The target was a bacterial protein containing a cyclophilin-like domain. Its binding site spanned several strands and neighbouring loops, mixing aromatic and aliphatic side chains with acidic and other polar groups. All structures and outcomes were computed rather than measured, each effect coming from a comparison of predicted interfaces.

Target sequence: MINIRITAGGQSFQAKLYDNETTRVFLELLPMTVDMGELNGNEKYAYLSNSLPVNAGNPSTIHTGDIMLFGSDCLVLFYEDFSTSYSYTTIGYVEDISGFKESLGGGSVQVGFSID

Starting antibody Fv: VH: QVQLVQSGAEVKKPGASVKVSCKASGYTVHDNEMHWVRQAPGQGLEWMGYIETETGTTKYNEKFKGKATMTSDTSASTAYMELSSLRSDDTAVYYCARGRSPYQGFKYWGQGTTVTVSS VL: DIVMTQSPSTLSASVGDRVTITCKASQSILIYLAWYQQKPGKAPKLLISDADSLESGVPSRFSGSGSGTEFTLTISSLQPDDFATYFCQQYFSGVRTFGQGTKLEIK

Predicted starting complex, target first:
């Protein structure tokens, strides 16, 4: 597990990334700040400038704070718990989700990703 | 009902610019990407790029970087695509398109805007 | 970019025939493939999403199959309304790409 920091809405959250091929390439993009769009009332998404290695599976259940990749280049932050039929590559999760949904807000949001 | 209505046909001379509009009705906050697709006469469909209308983030097919500029006016529920330095081989029908989500194909298409570039 | 290659480019068939159109991707796109029908002068119409999921209102004679790099659109018994051009399209990447199209003509 690798520790990173996610910042949004003036708040900071600790997240853990799995140690796999996808996350090793994802870490090379950090630090980064992305404008993330709202989707489905349960997630924020952004297309990365580079494709990441894909190892997609159906997680069946999404949890608030989950960080995943859809397709080859779509970074997703989930802020609701729900069931899904989609396949994602798992990247990581936010440890303490207190205030996480509120920090993301109802629309587009700028999200920072950094090591430490 | 989501509907995409595009601006009317344009006839231009080489070297001119054209700006095509695409007005969405029935739009929801969950449906924020607008894609642009070109079809030259007798040819296939060619993805040009998209704009994410809330963030203004764009992605262009490399072929159209420097040729196309995509913008949006969220208050008017309208996306725009401007073509610069027009050449005769820019003659085509230009569609706006969007899916129900970024994770799916394009369910909704505009009627198309014919741009004719002639000397 | 992910290259989508359709075959055949042109297909002649008669009403009642079963036809098959193939789409190959230059890399795995899992199931993230759509099929469109386009008639002259009209916008494309979405037929199938996620390789095999029919859109609402699309006749059941249309079906899709495949995953990874190879995909097939099948029309089980051609009707006069089915003579059109068909396109596949991947949405595995934010950079979308279409196949070159297959024109289905009356024999």
């Amino acid at each position: 597990m690798i520790n990173i920091r996610i910042t949004a809405g003036g708040q900071s959250f600790q997240a853990k990334l799995y140690d796999n091929e996808t996350t090793r390439v994802f870490l090379e993009l950090l630090p980064m700040t992305v404008d993330m769009g709202e989707l489905n009332g349960n997630e924020k998404y952004a297309y990365l400038s580079n494709s990441l290695p894909v190892n997609a599976g159906n997680p069946s259940t999404i949890h608030t704070g989950d960080i995943m990749l859809f397709g080859s280049d779509c970074l997703v932050l989930f802020y609701e718990d729900f069931s899904t039929s989609y396949s994602y590559t798992t990247i990581g999760y936010v440890e303490d989700i207190s205030g996480f949904k509120e920090s993301l807000g109802g629309g587009s949001v700028q999200v920072g990703f950094s090591i430490d | 009902q989501v509907q995409l209505v595009q601006s009317g046909a344009e006839v231009k001379k080489p070297g001119a610019s054209v700006k095509v509009s695409c007005k969405a009705s029935g739009y929801t906050v969950h449906d924020n990407e607008m894609h642009w697709v070109r079809q030259a006469p007798g040819q296939g469909l060619e993805w040009m790029g998209y704009i994410e209308t809330e963030t203004g983030t764009t992605k262009y097919n490399e072929k159209f970087k420097g040729k196309a500029t995509m913008t949006s006016d969220t208050s008017a529920s309208t996306a725009y695509m401007e073509l610069s330095s027009l050449r005769s081989d820019d003659t085509a029908v230009y569609y706006c398109a969007r899916g129900r989500s970024p994770y799916q194909g394009f369910k909704y298409w505009g009627q198309g805007t014919t741009v004719t570039v002639s000397s | 970019d992910i290259v989508m290659t359709q075959s055949p480019s042109t297909l002649s068939a008669s009403v009642g025939d079963r036809v098959t159109i193939t789409c190959k991707a230059s890399q795995s796109i899992l199931i993230y493939l759509a099929w469109y029908q386009q008639k002259p002068g009209k916008a494309p119409k979405l037929l199938i999403s996620d390789a095999d999921s029919l859109e609402s209102g699309v006749p059941s004679r249309f079906s899709g199959s495949g995953s990874g790099t190879e995909f097939t659109l099948t029309i089980s018994s051609l009707q006069p309304d089915d003579f059109a051009t068909y396109f596949c399209q991947q949405y595995f990447s934010g950079v979308r790409t279409f196949g070159q199209g297959t024109k289905l003509e009356i024999k």

Numbering runs sequentially along each chain. Antibody residues are marked VH or VL.

## Variant 1: VL Phe92 to Ser

VL Phe92, which lay against target Val54, Gly71 and Ser72 and shared a backbone hydrogen bond with Ser72, was changed to Ser. Engineered into the starting sequence, this substitution greatly loosened predicted binding and was rejected. No reliable pose emerged, probably because serine could not replace the ring's packing.

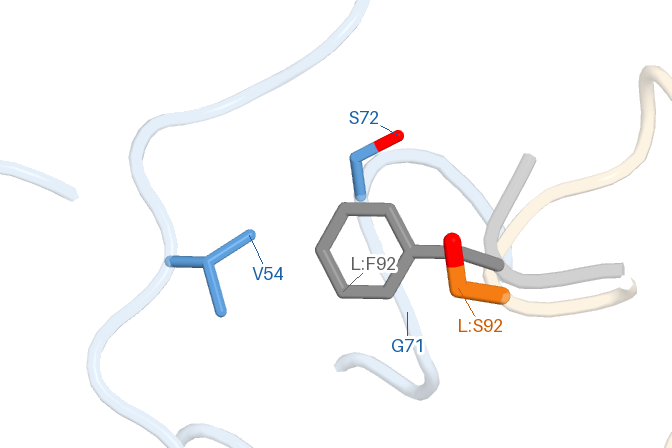
VL Phe92 to Ser, with the old side chain in gray, the new one in orange, and target Val54, Gly71 and Ser72 in blue. In every panel, a dashed line is a polar contact in that particular model; only those that persist from model to model count as bonds in the text.

## Variant 2: VH Tyr103 to Asn

Asn replaced VH Tyr103, which touched target Leu39, Phe70 and Tyr86 and hydrogen-bonded to Glu43. Predicted engagement of the target waned sharply, so the parent sequence was retained. The antibody could not be placed with confidence, suggesting that a small amide suited this largely hydrophobic pocket poorly.

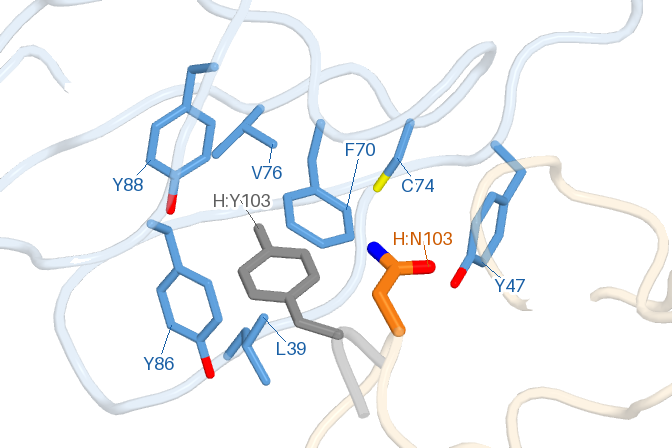
VH Tyr103 to Asn, laid onto the parent's pose, near target Leu39, Phe70 and Tyr86.

## Variant 3: VH Tyr103 to Phe

The same VH Tyr103 was changed to Phe, removing its hydroxyl. What followed was tighter predicted binding, and this variant became the parent sequence. The ring kept its packing partners and added target Cys74, while VH Glu54 gained a hydrogen bond to the backbone of target Ser108. Nonpolar fit apparently outweighed the lost bond to target Glu43.

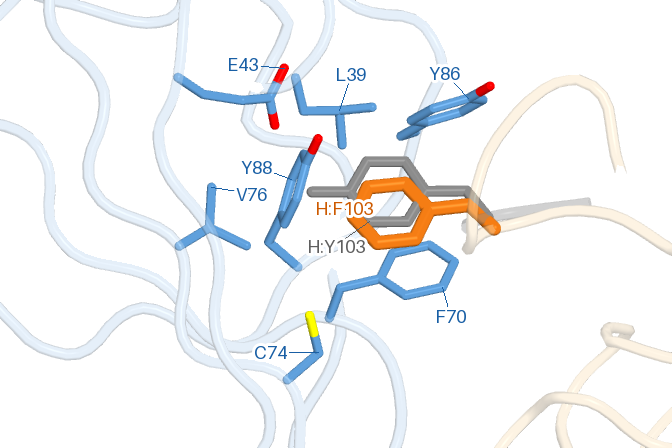
VH Tyr103 to Phe among target Leu39, Glu43, Phe70, Cys74 and Tyr86.

## Variant 4: VH 31 and 103

VH Asp31 to Arg, at a position without steady contact, accompanied VH Phe103 to Ile in the pocket. Together they greatly loosened modelled binding and were discarded. No dependable pose resulted. Branched isoleucine may have been a poor substitute for a flat ring, although its effect was not isolated.

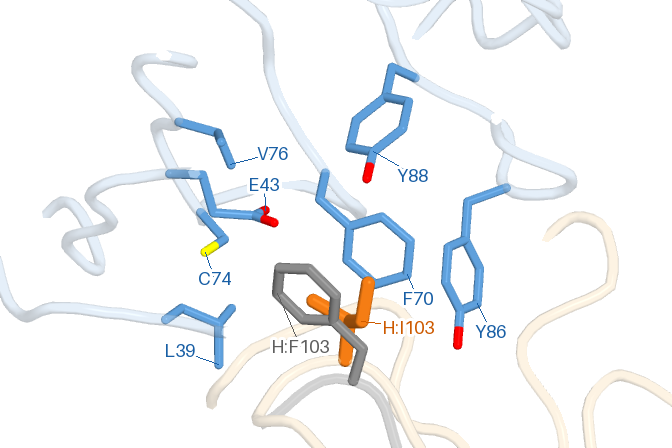
VH Phe103 to Ile near target Leu39, Phe70, Cys74 and Tyr86.

## Variant 5: VH Tyr50 to Phe

VH Tyr50, resting against target Tyr47, became Phe. Predicted engagement intensified, and the substitution was carried forward. The new ring met the same residue, so the contacts did not explain the gain.

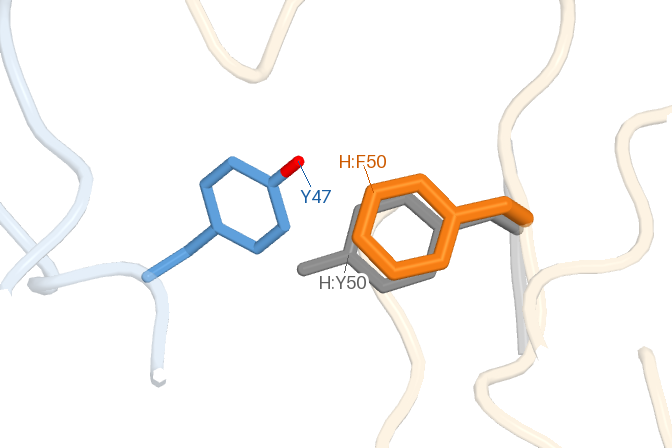
VH Tyr50 to Phe beside target Tyr47.

## Variant 6: VH 32 and 103, VL 50

VH Asn32 to Tyr and VL Asp50 to Asn, at positions lacking steady contacts, joined VH Phe103 to Asp in the pocket. The result was far looser predicted binding, and none was kept. The pose was uncertain, but placing a carboxylate among hydrophobic residues near target Glu43 was a plausible cause.

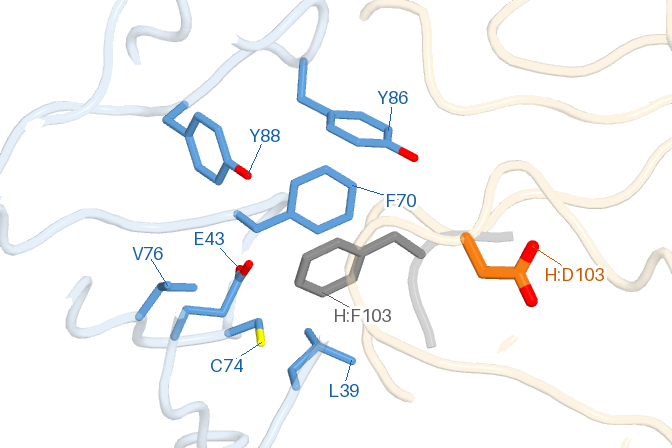
VH Phe103 to Asp near target Leu39, Glu43 and Phe70.

## Variant 7: VL Tyr32 to Arg

Arg replaced VL Tyr32, which contacted target Phe70 and hydrogen-bonded to the Ser87 backbone. This substitution greatly loosened computed binding, leaving the parent sequence in place. No reliable complex was obtained. Flexible, charged arginine probably could not reproduce tyrosine's combination of ring packing and a well-positioned hydroxyl.

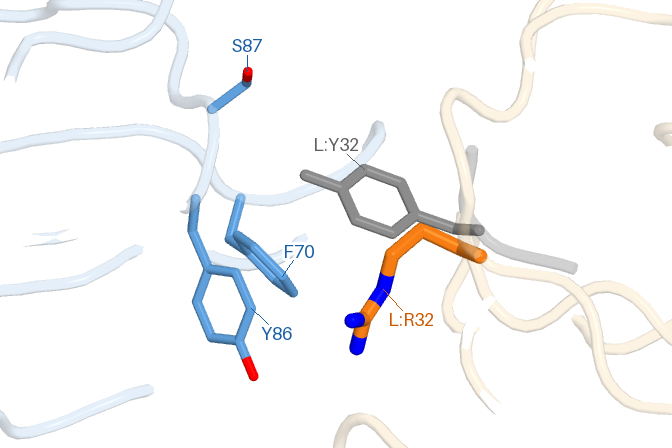
VL Tyr32 to Arg beside target Phe70, Tyr86 and Ser87.

## Variant 8: VL 32 and 96

VL Tyr32 to Arg was paired with VL Arg96 to Asp, which replaced a hydrogen-bond partner of target Tyr47. Predicted engagement waned steeply, and both were dropped. The pose was again unresolved. Because the first substitution was damaging alone, little could be inferred about the second.

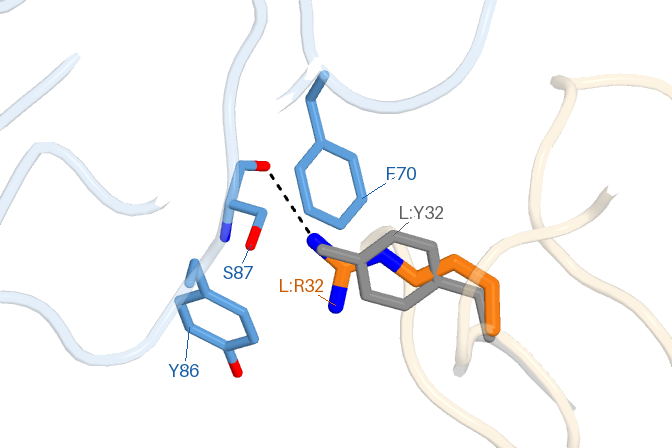
VL Tyr32 to Arg in the paired variant, with target Phe70, Tyr86 and Ser87.

## Variant 9: VH 52, VL 30 and 96

This variant combined VH Glu52 to Leu, VL Leu30 to Tyr and VL Arg96 to Trp. The old residues respectively grazed target Tyr45, grazed Ala56 and hydrogen-bonded to Tyr47. Introducing them gave much looser modelled binding, and the parent sequence stood.

VH Leu52 still only brushed target Tyr45, while VL Tyr30 and VL Trp96 lay against target Ala56 and Tyr47. Target Asp73 gained a salt bridge to VH Lys59 but lost its hydrogen bond to VL Ser93. The added contacts did not readily account for so large a decline.

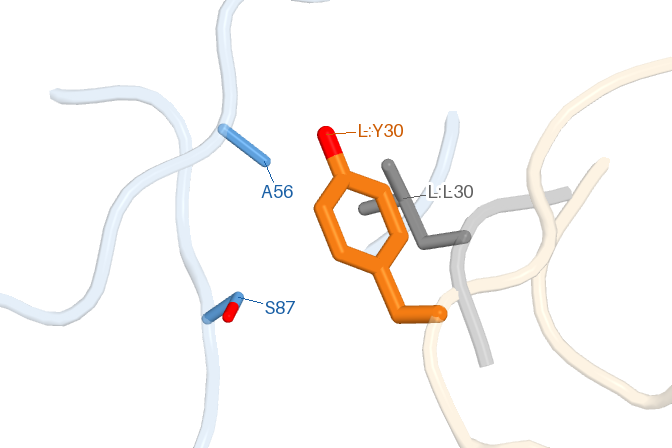
VL Leu30 to Tyr near target Ala56 and Ser87.

## Variant 10: VH 55 and VL 94

VH Thr55, touching target Asp35, became Lys, and VL Gly94, whose backbone hydrogen-bonded to target Asp73, became Trp. Engineered into the parent sequence, the pair tightened predicted binding and was adopted.

VH Lys55 contacted target Asp35 and Ser108 and hydrogen-bonded to the Asp35 backbone. VL Trp94 kept its backbone bond and covered target Tyr47 and Asp73. VH Asn32 and VH Gln104 gained hydrogen bonds to the target, while VL Arg96 lost its own. Longer side chains may have extended the interface, but neither could be credited alone.

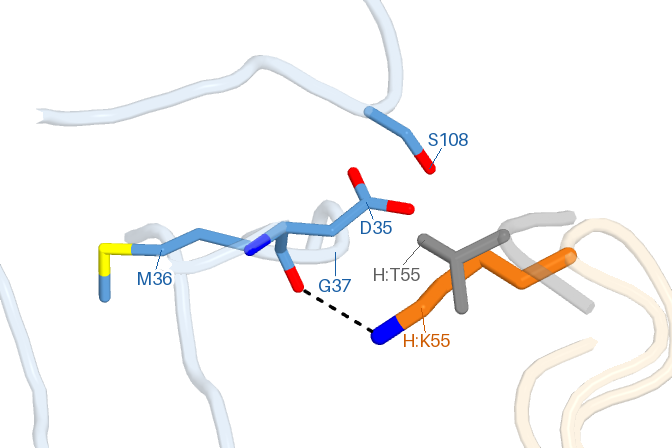
VH Thr55 to Lys beside target Asp35, Gly37 and Ser108.

## Variant 11: VH 55, VL 32 and 92

VH Lys55 to Arg, VL Tyr32 to Gln and VL Phe92 to Thr altered residues touching target Asp35, Phe70 and Val54, respectively. Computed engagement waned greatly, and all were rejected.

VH Arg55 formed a salt bridge with target Asp35. However, VL Gln32 lost the bond to target Ser87, and VL Thr92 retained only the backbone pairing with target Ser72. Losing both rings probably outweighed the new charge pair.

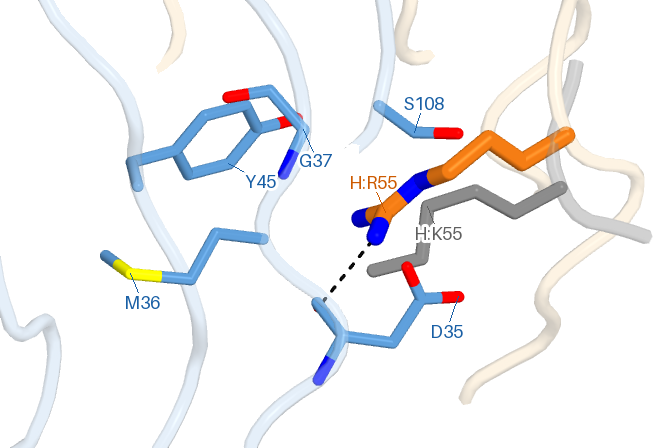
VH Lys55 to Arg near target Asp35, Tyr45 and Ser108.

## Variant 12: VH 52 and VL 94

VH Glu52, grazing target Tyr45, became Asn, and VL Trp94, against target Tyr47 and Asp73, reverted to Gly. What resulted was roughly steady predicted binding, so the parent sequence remained.

VH Asn52 stayed peripheral, VL Gly94 kept the backbone bond to target Asp73, and VL Arg96 regained its bond to target Tyr47. The indole therefore seemed dispensable, unless VH Asn52 masked its loss.

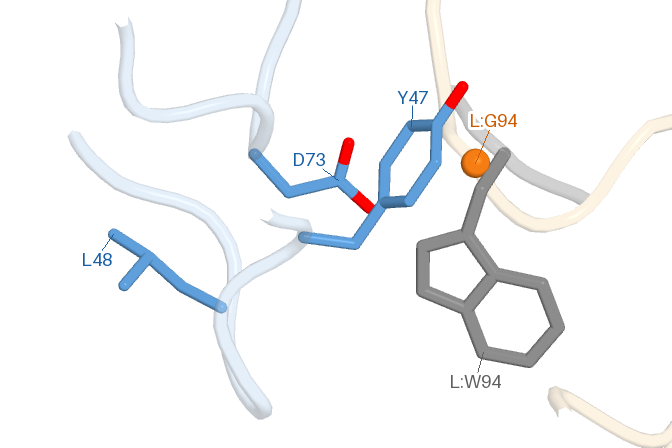
VL Trp94 to Gly beside target Tyr47, Leu48 and Asp73.

## Variant 13: VH 55 and 103

VH Lys55, contacting target Asp35 and Ser108, returned to Thr, while VH Phe103 in the pocket became Pro. The pair greatly loosened modelled binding and was discarded. VH Thr55 merely brushed target Ser108, and VH Pro103 reached target Phe70 and Cys74 but not Leu39. An underfilled pocket and the lost bond to target Asp35 may both have contributed.

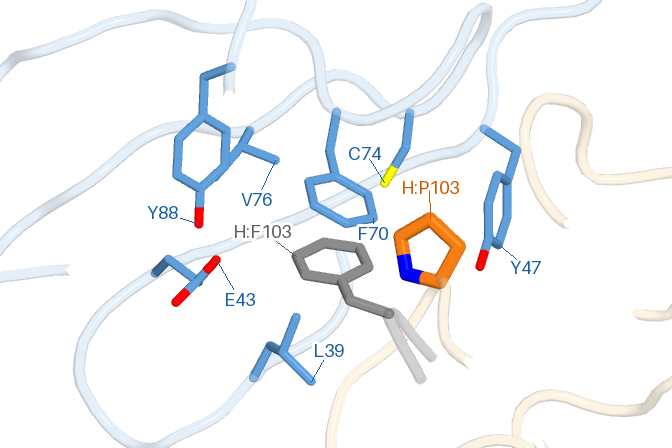
VH Phe103 to Pro among target Leu39, Phe70 and Cys74.

## Variant 14: VH 30 and 32, VL 93

VH His30 to Thr, VH Asn32 to Gly and VL Ser93 to Thr were combined. The histidine had touched target Asn40, the asparagine had touched target Tyr45 and bonded to the Glu38 backbone, and the serine had bonded to target Asp73. Predicted engagement intensified, giving a new parent sequence.

The new residues made little or no contact, but VH Asp31 now settled against target Leu39 and Glu38, despite the latter's like charge. The VH loop may have fitted more closely, although no substitution was tested separately.

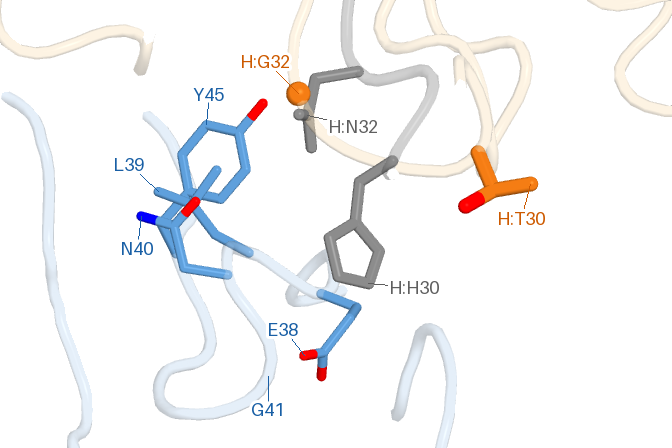
VH Asn32 to Gly and VH His30 to Thr near target Glu38, Leu39, Asn40 and Tyr45.

## Variant 15: VH 103 and VL 30

VH Phe103, now surrounded by target Leu39, Phe70, Cys74, Val76, Tyr86 and Tyr88, became Tyr, and VL Leu30, touching target Val54, became Phe. Introducing them gave looser predicted binding, and neither was kept.

VL Phe30 added contact with target Ala56. VH Tyr103 hydrogen-bonded to target Asp73 but left much of the pocket, and VL Tyr32 and VL Tyr91 lost contact with target Phe70. The hydroxyl probably drew the ring toward a polar partner.

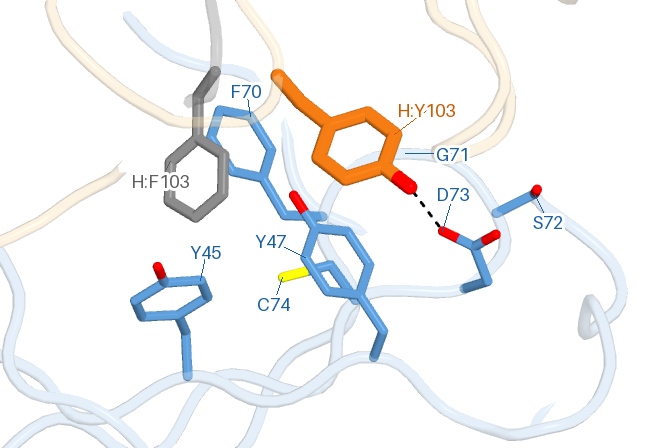
VH Phe103 to Tyr near target Tyr47, Phe70, Asp73 and Cys74.

## Variant 16: VL Phe92 to Trp

Trp replaced VL Phe92, which still lay against target Val54, Gly71 and Ser72. This substitution loosened computed binding and was rejected. The indole added a hydrogen bond to target Ser72 but lost contact with Gly71, suggesting that shape mattered more here than an extra polar bond.

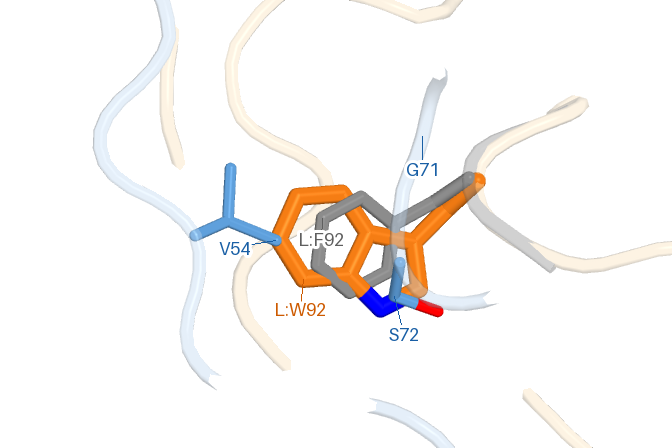
VL Phe92 to Trp beside target Val54, Gly71 and Ser72.

## What the predictions favored

Variant 14 was the best overall, with far stronger predicted binding than the start. It carried VH His30 to Thr, Asn32 to Gly, Tyr50 to Phe, Thr55 to Lys and Tyr103 to Phe, together with VL Ser93 to Thr and Gly94 to Trp.

Final sequence: VH: QVQLVQSGAEVKKPGASVKVSCKASGYTVTDGEMHWVRQAPGQGLEWMGFIETEKGTTKYNEKFKGKATMTSDTSASTAYMELSSLRSDDTAVYYCARGRSPFQGFKYWGQGTTVTVSS VL: DIVMTQSPSTLSASVGDRVTITCKASQSILIYLAWYQQKPGKAPKLLISDADSLESGVPSRFSGSGSGTEFTLTISSLQPDDFATYFCQQYFTWVRTFGQGTKLEIK

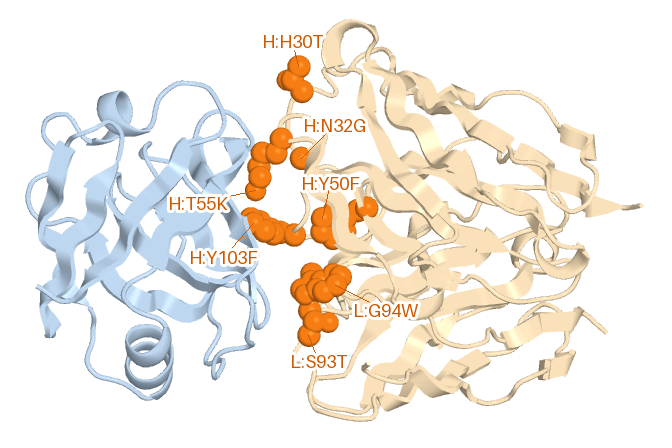
The final complex, with the target in pale blue, the antibody in pale orange, and side chains differing from the start as orange spheres.

The predictions favored an interface carried by well-fitted aromatic rings: Phe at VH 103 in the pocket around target Leu39 and Phe70, Phe at VH 50 against target Tyr47, and Phe at VL 92 over target Val54, Gly71 and Ser72. At VL 32 they favored Tyr, whose hydroxyl could reach the target Ser87 backbone.

Around this core, the best model held hydrogen bonds from VH Glu33 to target Tyr45 and Tyr47, and from the VL 94 backbone to target Asp73. VH Lys55 and the smaller residues at VH 30 and 32 were favored only within combinations, and VL Trp94 appeared optional. The predictions argued against nonaromatic replacements at VH 103, VL 32 or VL 92, a hydroxyl on the rings at VH 50 or 103, and a larger ring at VL 92, even when a variant offered a new hydrogen bond or salt bridge.